# Fitting a minibinder to a bacterial dehydratase

A glutamate stands out amid the mostly nonpolar helices and strands of this site on beta-hydroxyacyl-ACP dehydratase, from a Planctomycetota bacterium. Every structure and binding effect here is computed, and none is measured.

Target sequence: MAKKGIINPKDFPLDEIFMGPEEFGRFNPQRHEFLQLTNILHYDEEANLLVAHRHVEEGEWWSKGHIPGRPILPGALMVEMLAQAGSVHANLIFHFPENTFVGFAGLDSVRFRGAVDPACDIIIAGQVSGGSAARKAFRWKGQVLSMDGNILCEGEVFGMGL

Starting binder: MELSLNELIKRLFSVWWMIQIFRVMNEGNPSEEIKERLRELEERFDRLFREVARRAKENGDEDVEEILELFR

The binder has 72 residues, so higher numbers always belong to the target. Its first helix lies across the site, with W17 hydrogen-bonded to that glutamate, E80, and its third helix reaches the target's strands. Each design is made from, and compared with, the incumbent, the best design so far.

## 1. F71L

The binder's F71, in the third helix, rests on the target's A105. Does F71L improve binding?

No, predicted binding declines, and no reliable pose emerges. In this starting context, leucine may be too small to replace the ring.

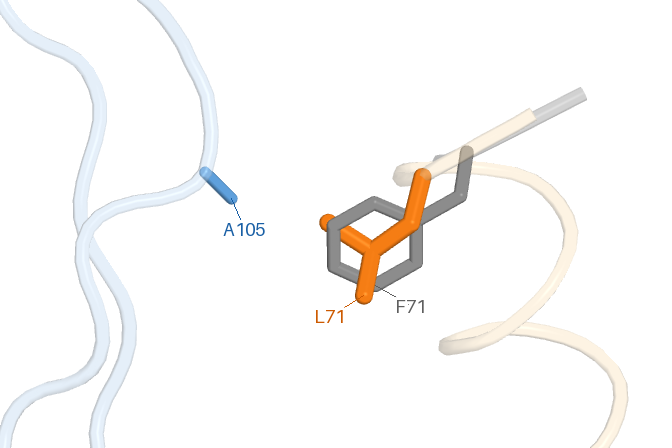
F71L beside the target's A105, with the old side chain gray, the new one orange and target residues blue. Throughout, dashed lines are the polar contacts of just the one model drawn; the text counts only contacts that most of the models share.

## 2. K10R

K10, in the first helix, lies against the target's F101. Does binding survive K10R intact?

No, it is predicted to weaken, and the binder's placement becomes uncertain. The charge is unchanged, so lysine's slimmer tip may matter.

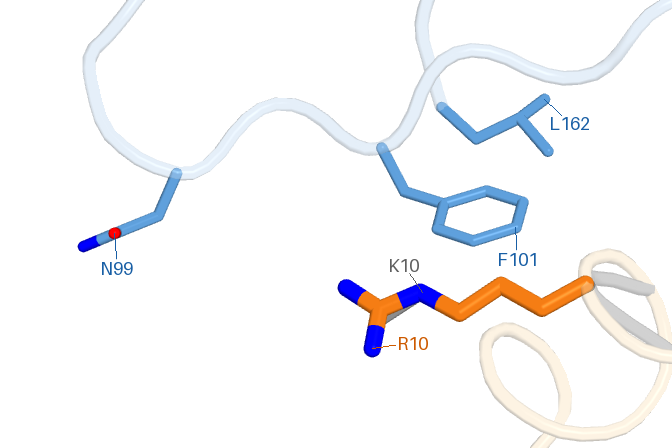
K10R near the target's N99, F101 and L162.

## 3. N6R and Q20L

In the first helix, N6 has no lasting contact and Q20 only grazes the target's L107. How do N6R and Q20L affect binding?

Positively, by prediction, and this design becomes the incumbent. R6 hydrogen-bonds to the backbone of N99 and L162, while L20 covers G106 and L107. Nearby, the binder's W16 gains a hydrogen bond to the A105 backbone, and V24 shifts from A76 to L107 and V110. Arginine's reach and leucine's nonpolar surface could both contribute.

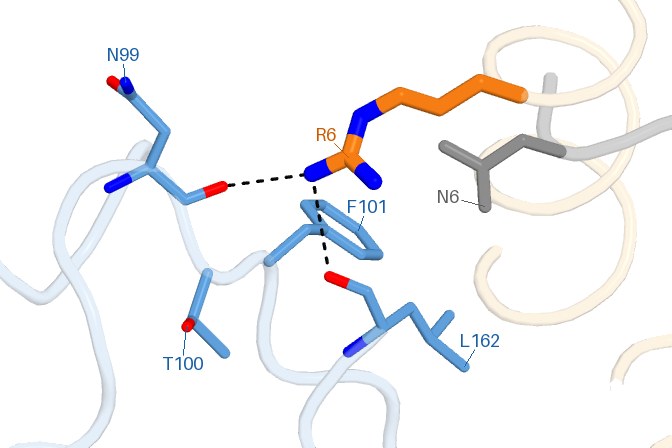
N6R near the target's N99, T100, F101 and L162.

## 4. W17L

Besides bonding to E80, the binder's W17 nestles among V79, A83, F104, L107 and V157. Is the target bound less tightly after W17L?

Yes, far less tightly in the prediction, with no dependable pose. Leucine cannot donate the hydrogen bond and probably leaves much of the pocket empty.

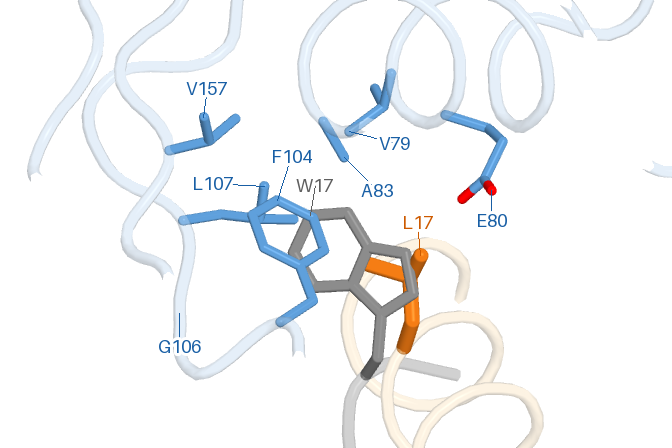
W17L among target residues including V79, E80 and F104.

## 5. R6V, L20W and I21Y

R6 bonds to the backbone of N99 and L162, L20 covers G106 and L107, and I21 touches A76. Would binding stay the same with R6V, L20W and I21Y?

No, it is expected to fall sharply, and no convincing pose is found. Valine cannot make arginine's bonds, and the larger rings may crowd the interface, but these effects cannot be separated.

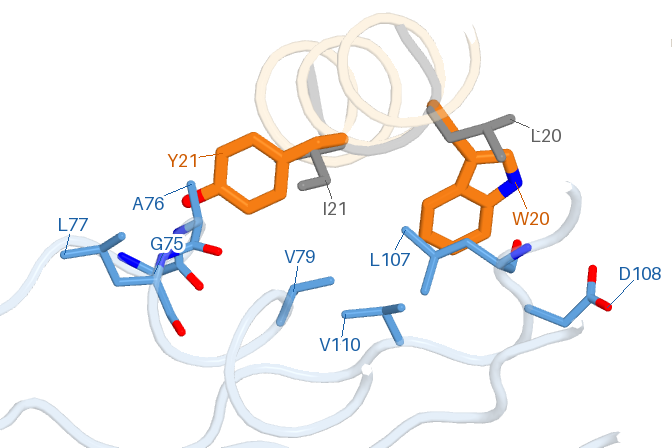
L20W and I21Y, overlaid on the earlier pose, near the target's A76, V79 and L107.

## 6. F13L and M25F

In the first helix, F13 spans the target's G103, A105, M160 and L162, while M25 meets G75 and F112. True or false: F13L with M25F costs binding.

True, the predicted loss is large. L13 retains only L162, F25 moves to A76, and the binder's V24 leaves L107. Losing a flat ring over the strands is a plausible cause, though M25F may share the blame.

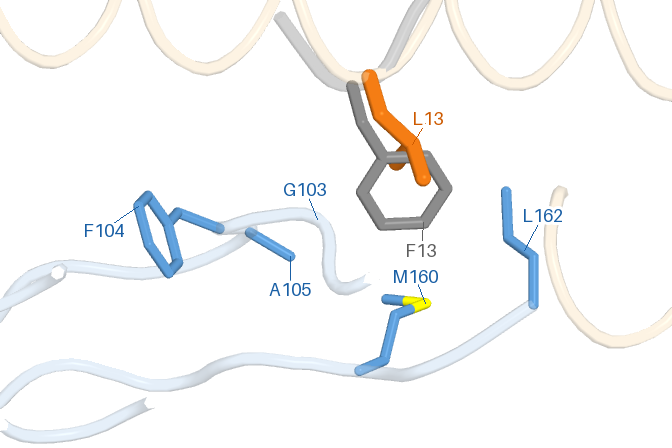
F13L near the target's G103, A105, M160 and L162.

## 7. L70V

L70, in the third helix, contacts the target's F158 and M160. Does L70V improve binding?

Yes, predicted binding improves, and the edit is kept. V70 holds those contacts and adds A105, perhaps because a shorter side chain lets the helix sit closer.

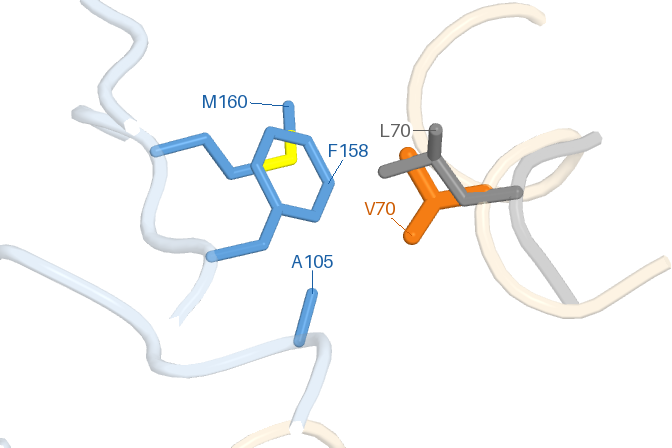
L70V beside the target's A105, F158 and M160.

## 8. R6L and I9N

R6 bonds to the backbone of N99 and L162, and nearby I9 brushes L162. Does binding survive R6L and I9N intact?

No, it weakens greatly in the model, leaving no trustworthy pose. Leucine gives up arginine's hydrogen bonds, while asparagine puts an amide beside a nonpolar residue. Either could hurt.

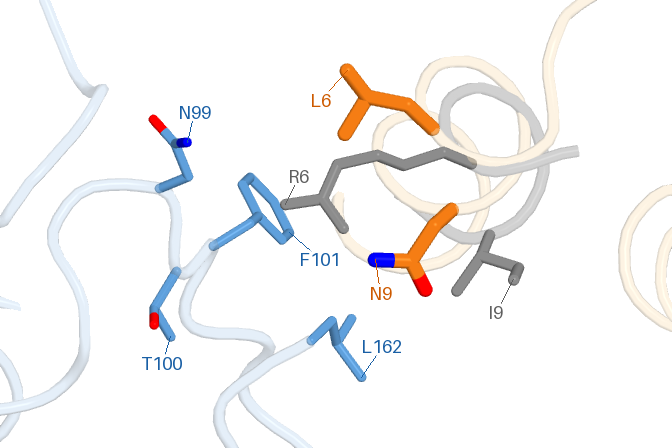
R6L and I9N, overlaid on the earlier pose, near the target's N99, F101 and L162.

## 9. K10Q and I21L

K10 leans on the target's F101, and I21 on A76. What is the impact of K10Q with I21L?

Negative, most likely, as computed. Q10 still touches F101, but L21 switches to V79. The binder's W17 loses V157, and L20 and V24 lose L107, suggesting that the helix sits less snugly, although neither edit is isolated.

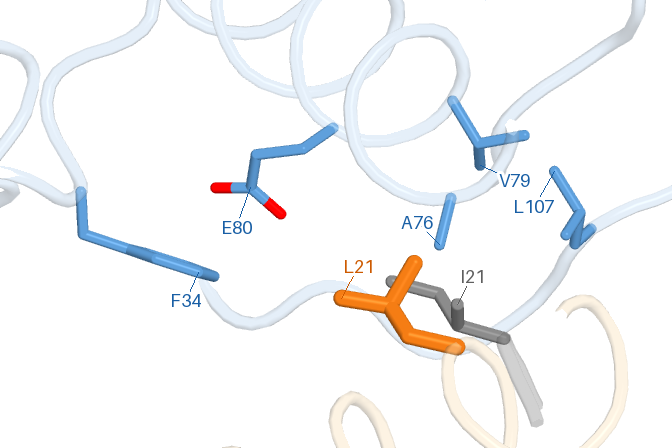
I21L near the target's A76, V79, E80 and L107.

## 10. W17F

W17 occupies its nonpolar pocket and bonds to the target's E80. Is the target bound less tightly after W17F?

Yes, less tightly, the model predicts. F17 keeps A83, F104 and L107 but loses V79, V157 and the E80 bond, and the binder's V24 slips off L107. Phenylalanine seems a partial substitute, lacking tryptophan's breadth and ring NH.

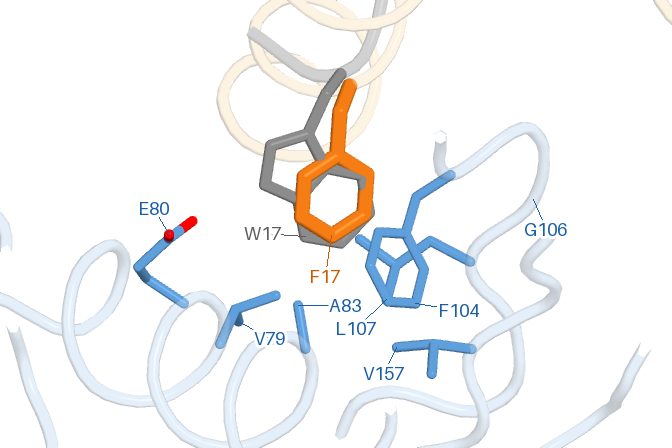
W17F among target residues including E80, A83 and F104.

## 11. G28N

G28, late in the first helix, makes no persistent contact. If G28N were the only change, would binding remain the same?

No, predicted binding increases, giving a new incumbent. N28 lies against the target's F112, apparently extending the interface to a loop residue that glycine cannot reach.

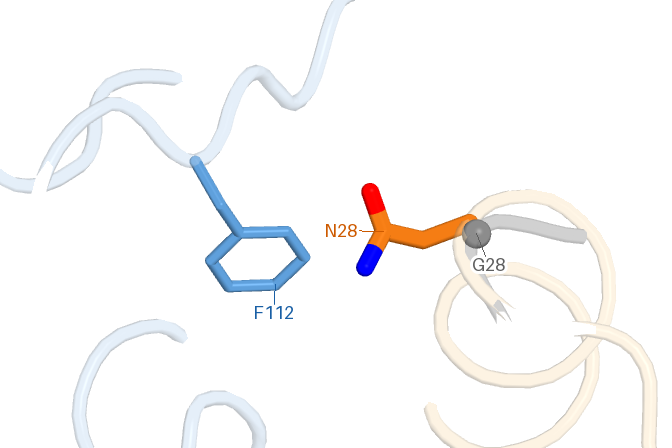
G28N beside the target's F112.

## 12. N29E

N29, in the following binder loop, has no regular partner on the target. True or false: N29E costs binding.

False, predicted binding is about the same, and the incumbent stays. E29 also finds no partner, which probably explains why the added charge matters little.

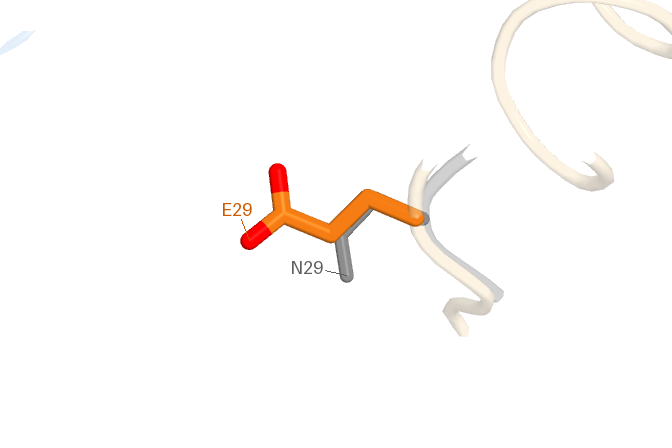
N29E, with no target residue close enough to draw.

## 13. W17F

With N28 now present, W17 still fills its pocket and bonds to E80. Does W17F improve binding in this setting?

No, computed binding declines again. F17 misses V79, V157 and E80 as before, and the binder's L20 loses a contact with A105. The repeat supports a preference for tryptophan itself.

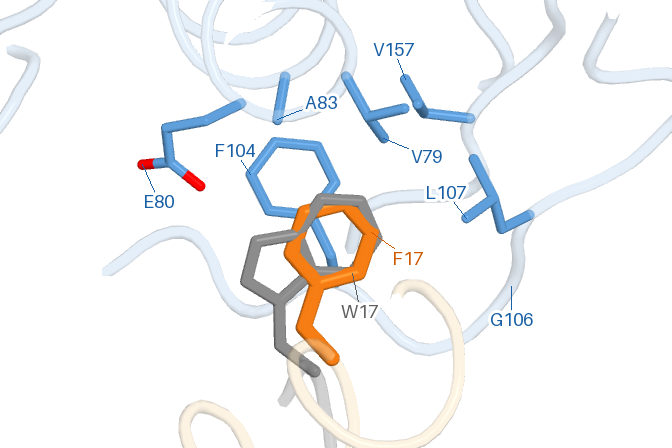
W17F near the target's V79, E80, L107 and V157.

## 14. I9T, E66Y and F71L

I9 skims the target's L162, while E66 and, by now, F71 have no stable contact from the third helix. Does binding survive I9T, E66Y and F71L intact?

Yes, and it is predicted to improve, so all three are carried forward. T9 settles on L162, Y66 on R135 and M160, and L71 on A105. The binder's R6 also leans on L162, which F13 releases.

Tyrosine's ring suits the long side chains of arginine and methionine, but no edit earns sole credit. F71L fared worse alone in design 1, so its effect may depend on context, or its companions may outweigh it.

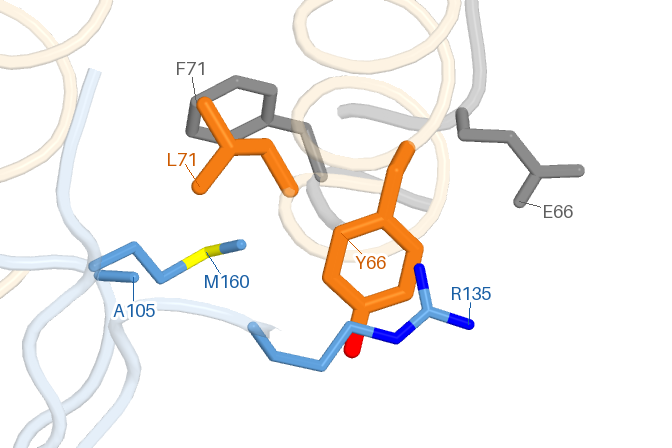
E66Y and F71L near the target's A105, R135 and M160.

## 15. M25I

M25 touches the target's G75, A76 and F112. How does M25I affect binding?

Negligibly, by prediction, and it is not adopted. I25 keeps A76 and F112 but drops G75, while the binder's F13 gains F104. Either nonpolar side chain seems adequate here.

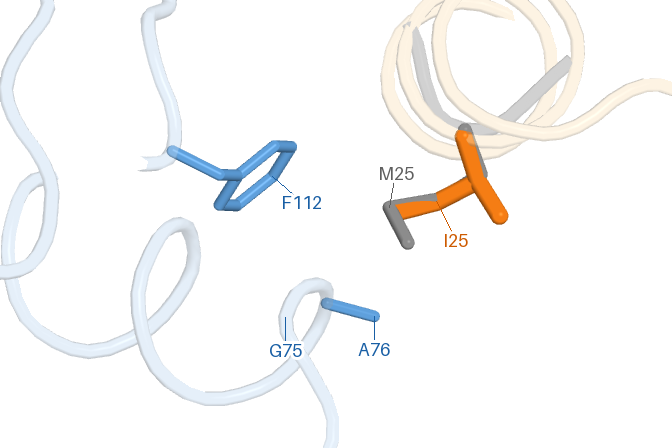
M25I near the target's G75, A76 and F112.

## 16. F13Y

F13 now sits on the target's G103 and M160. Is the target bound less tightly after F13Y?

Yes, predicted binding is weaker. Yet Y13 touches F101, G103 and A105 and hydrogen-bonds to the M160 backbone, so the contacts do not explain the loss. Burying a hydroxyl may cost more than the bond repays.

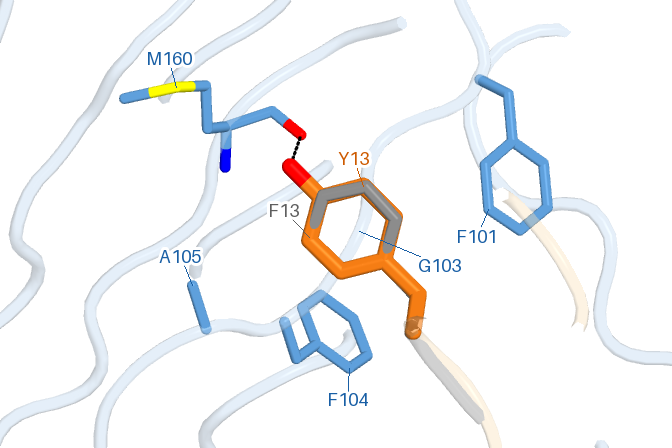
F13Y near the target's F101, G103, A105 and M160.

## 17. I67V

I67, in the third helix, meets the target's M160 and L162. Would binding remain the same with I67V alone?

Yes, about the same in the model, and the incumbent stands. V67 keeps only M160, suggesting that the L162 contact adds little.

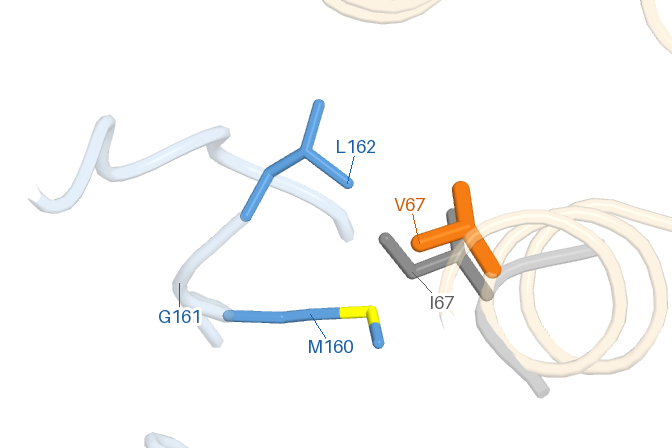
I67V beside the target's M160, G161 and L162.

## 18. F13H and I21M

F13 covers the target's G103 and M160, and I21 rests on A76. True or false: F13H with I21M costs binding.

True, much of the predicted binding is lost, and the pose is unclear. Histidine may be too polar for this patch, though the longer methionine could also be responsible.

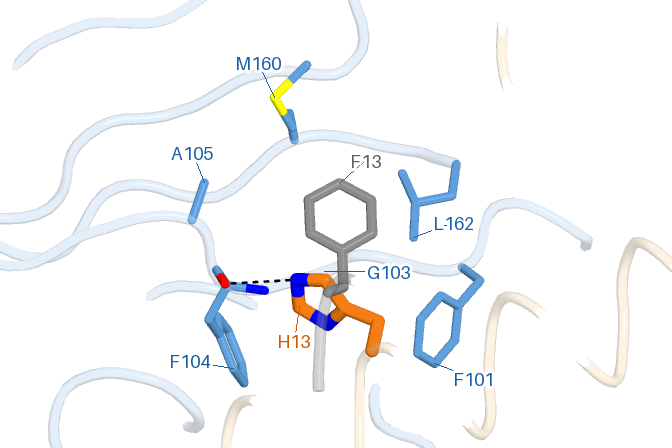
F13H near the target's F101, G103 and M160.

## 19. R6N, K10R and L20Q

R6 bonds to the backbone of N99 and L162, K10 touches F101, and L20 covers G106 and L107. Do R6N, K10R and L20Q improve binding?

No, predicted binding drops steeply. N6 only brushes L162 and Q20 scarcely reaches L107, although R10 touches F101 and L162, and F13 regains A105. Undoing design 3 probably contributes, but K10R was also unfavorable alone.

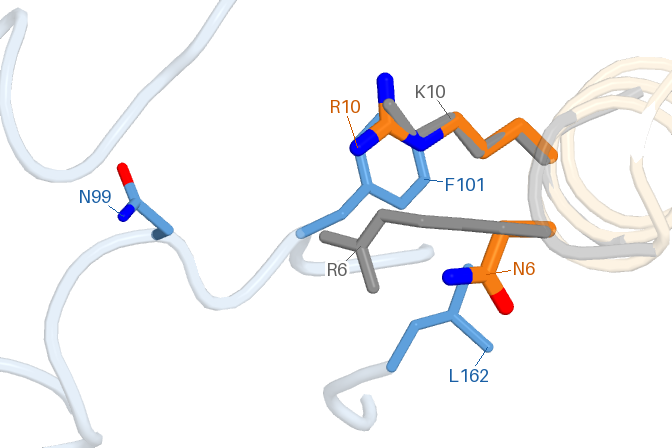
R6N and K10R near the target's N99, F101 and L162.

## What the target wants

Design 14 is the best overall, carrying N6R, I9T, Q20L, G28N, E66Y, L70V and F71L. It is predicted to bind far better than the start, with a confidently modelled interface.

Final binder: MELSLRELTKRLFSVWWMILIFRVMNENNPSEEIKERLRELEERFDRLFREVARRAKENGDEDVEYILEVLR

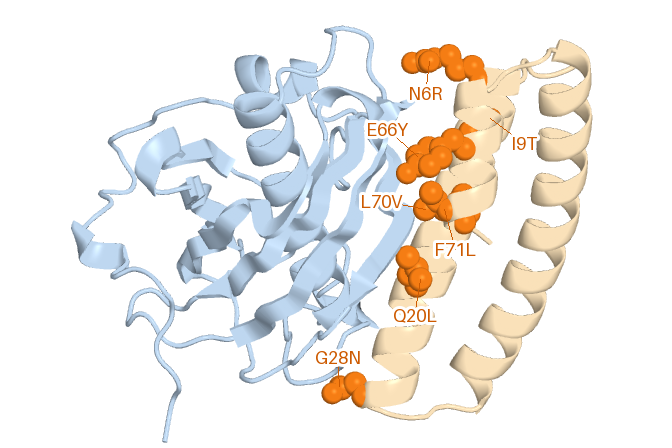
The final complex, with the target pale blue, the binder pale orange and side chains that differ from the start as orange spheres.

Along the binder's first helix, the predictions favor tryptophan at 17, filling the nonpolar pocket and bonding to the target's E80, and phenylalanine at 13, over G103 and M160. They favor lysine at 10 against F101 and asparagine at 28 against F112. Arginine at 6, reaching the target's backbone, and leucine at 20, over G106 and L107, are supported as a pair.

On the third helix, the predictions favor compact valine at 70, against F158 and M160. Y66 and L71 are supported only together with T9. Binder positions 25, 29 and 67 tolerate the modest changes tried.

The predictions argue against shrinking W17, adding a hydroxyl to F13 or swapping K10 for arginine. Every design replacing R6 or I21 also fares worse, though always with other edits present.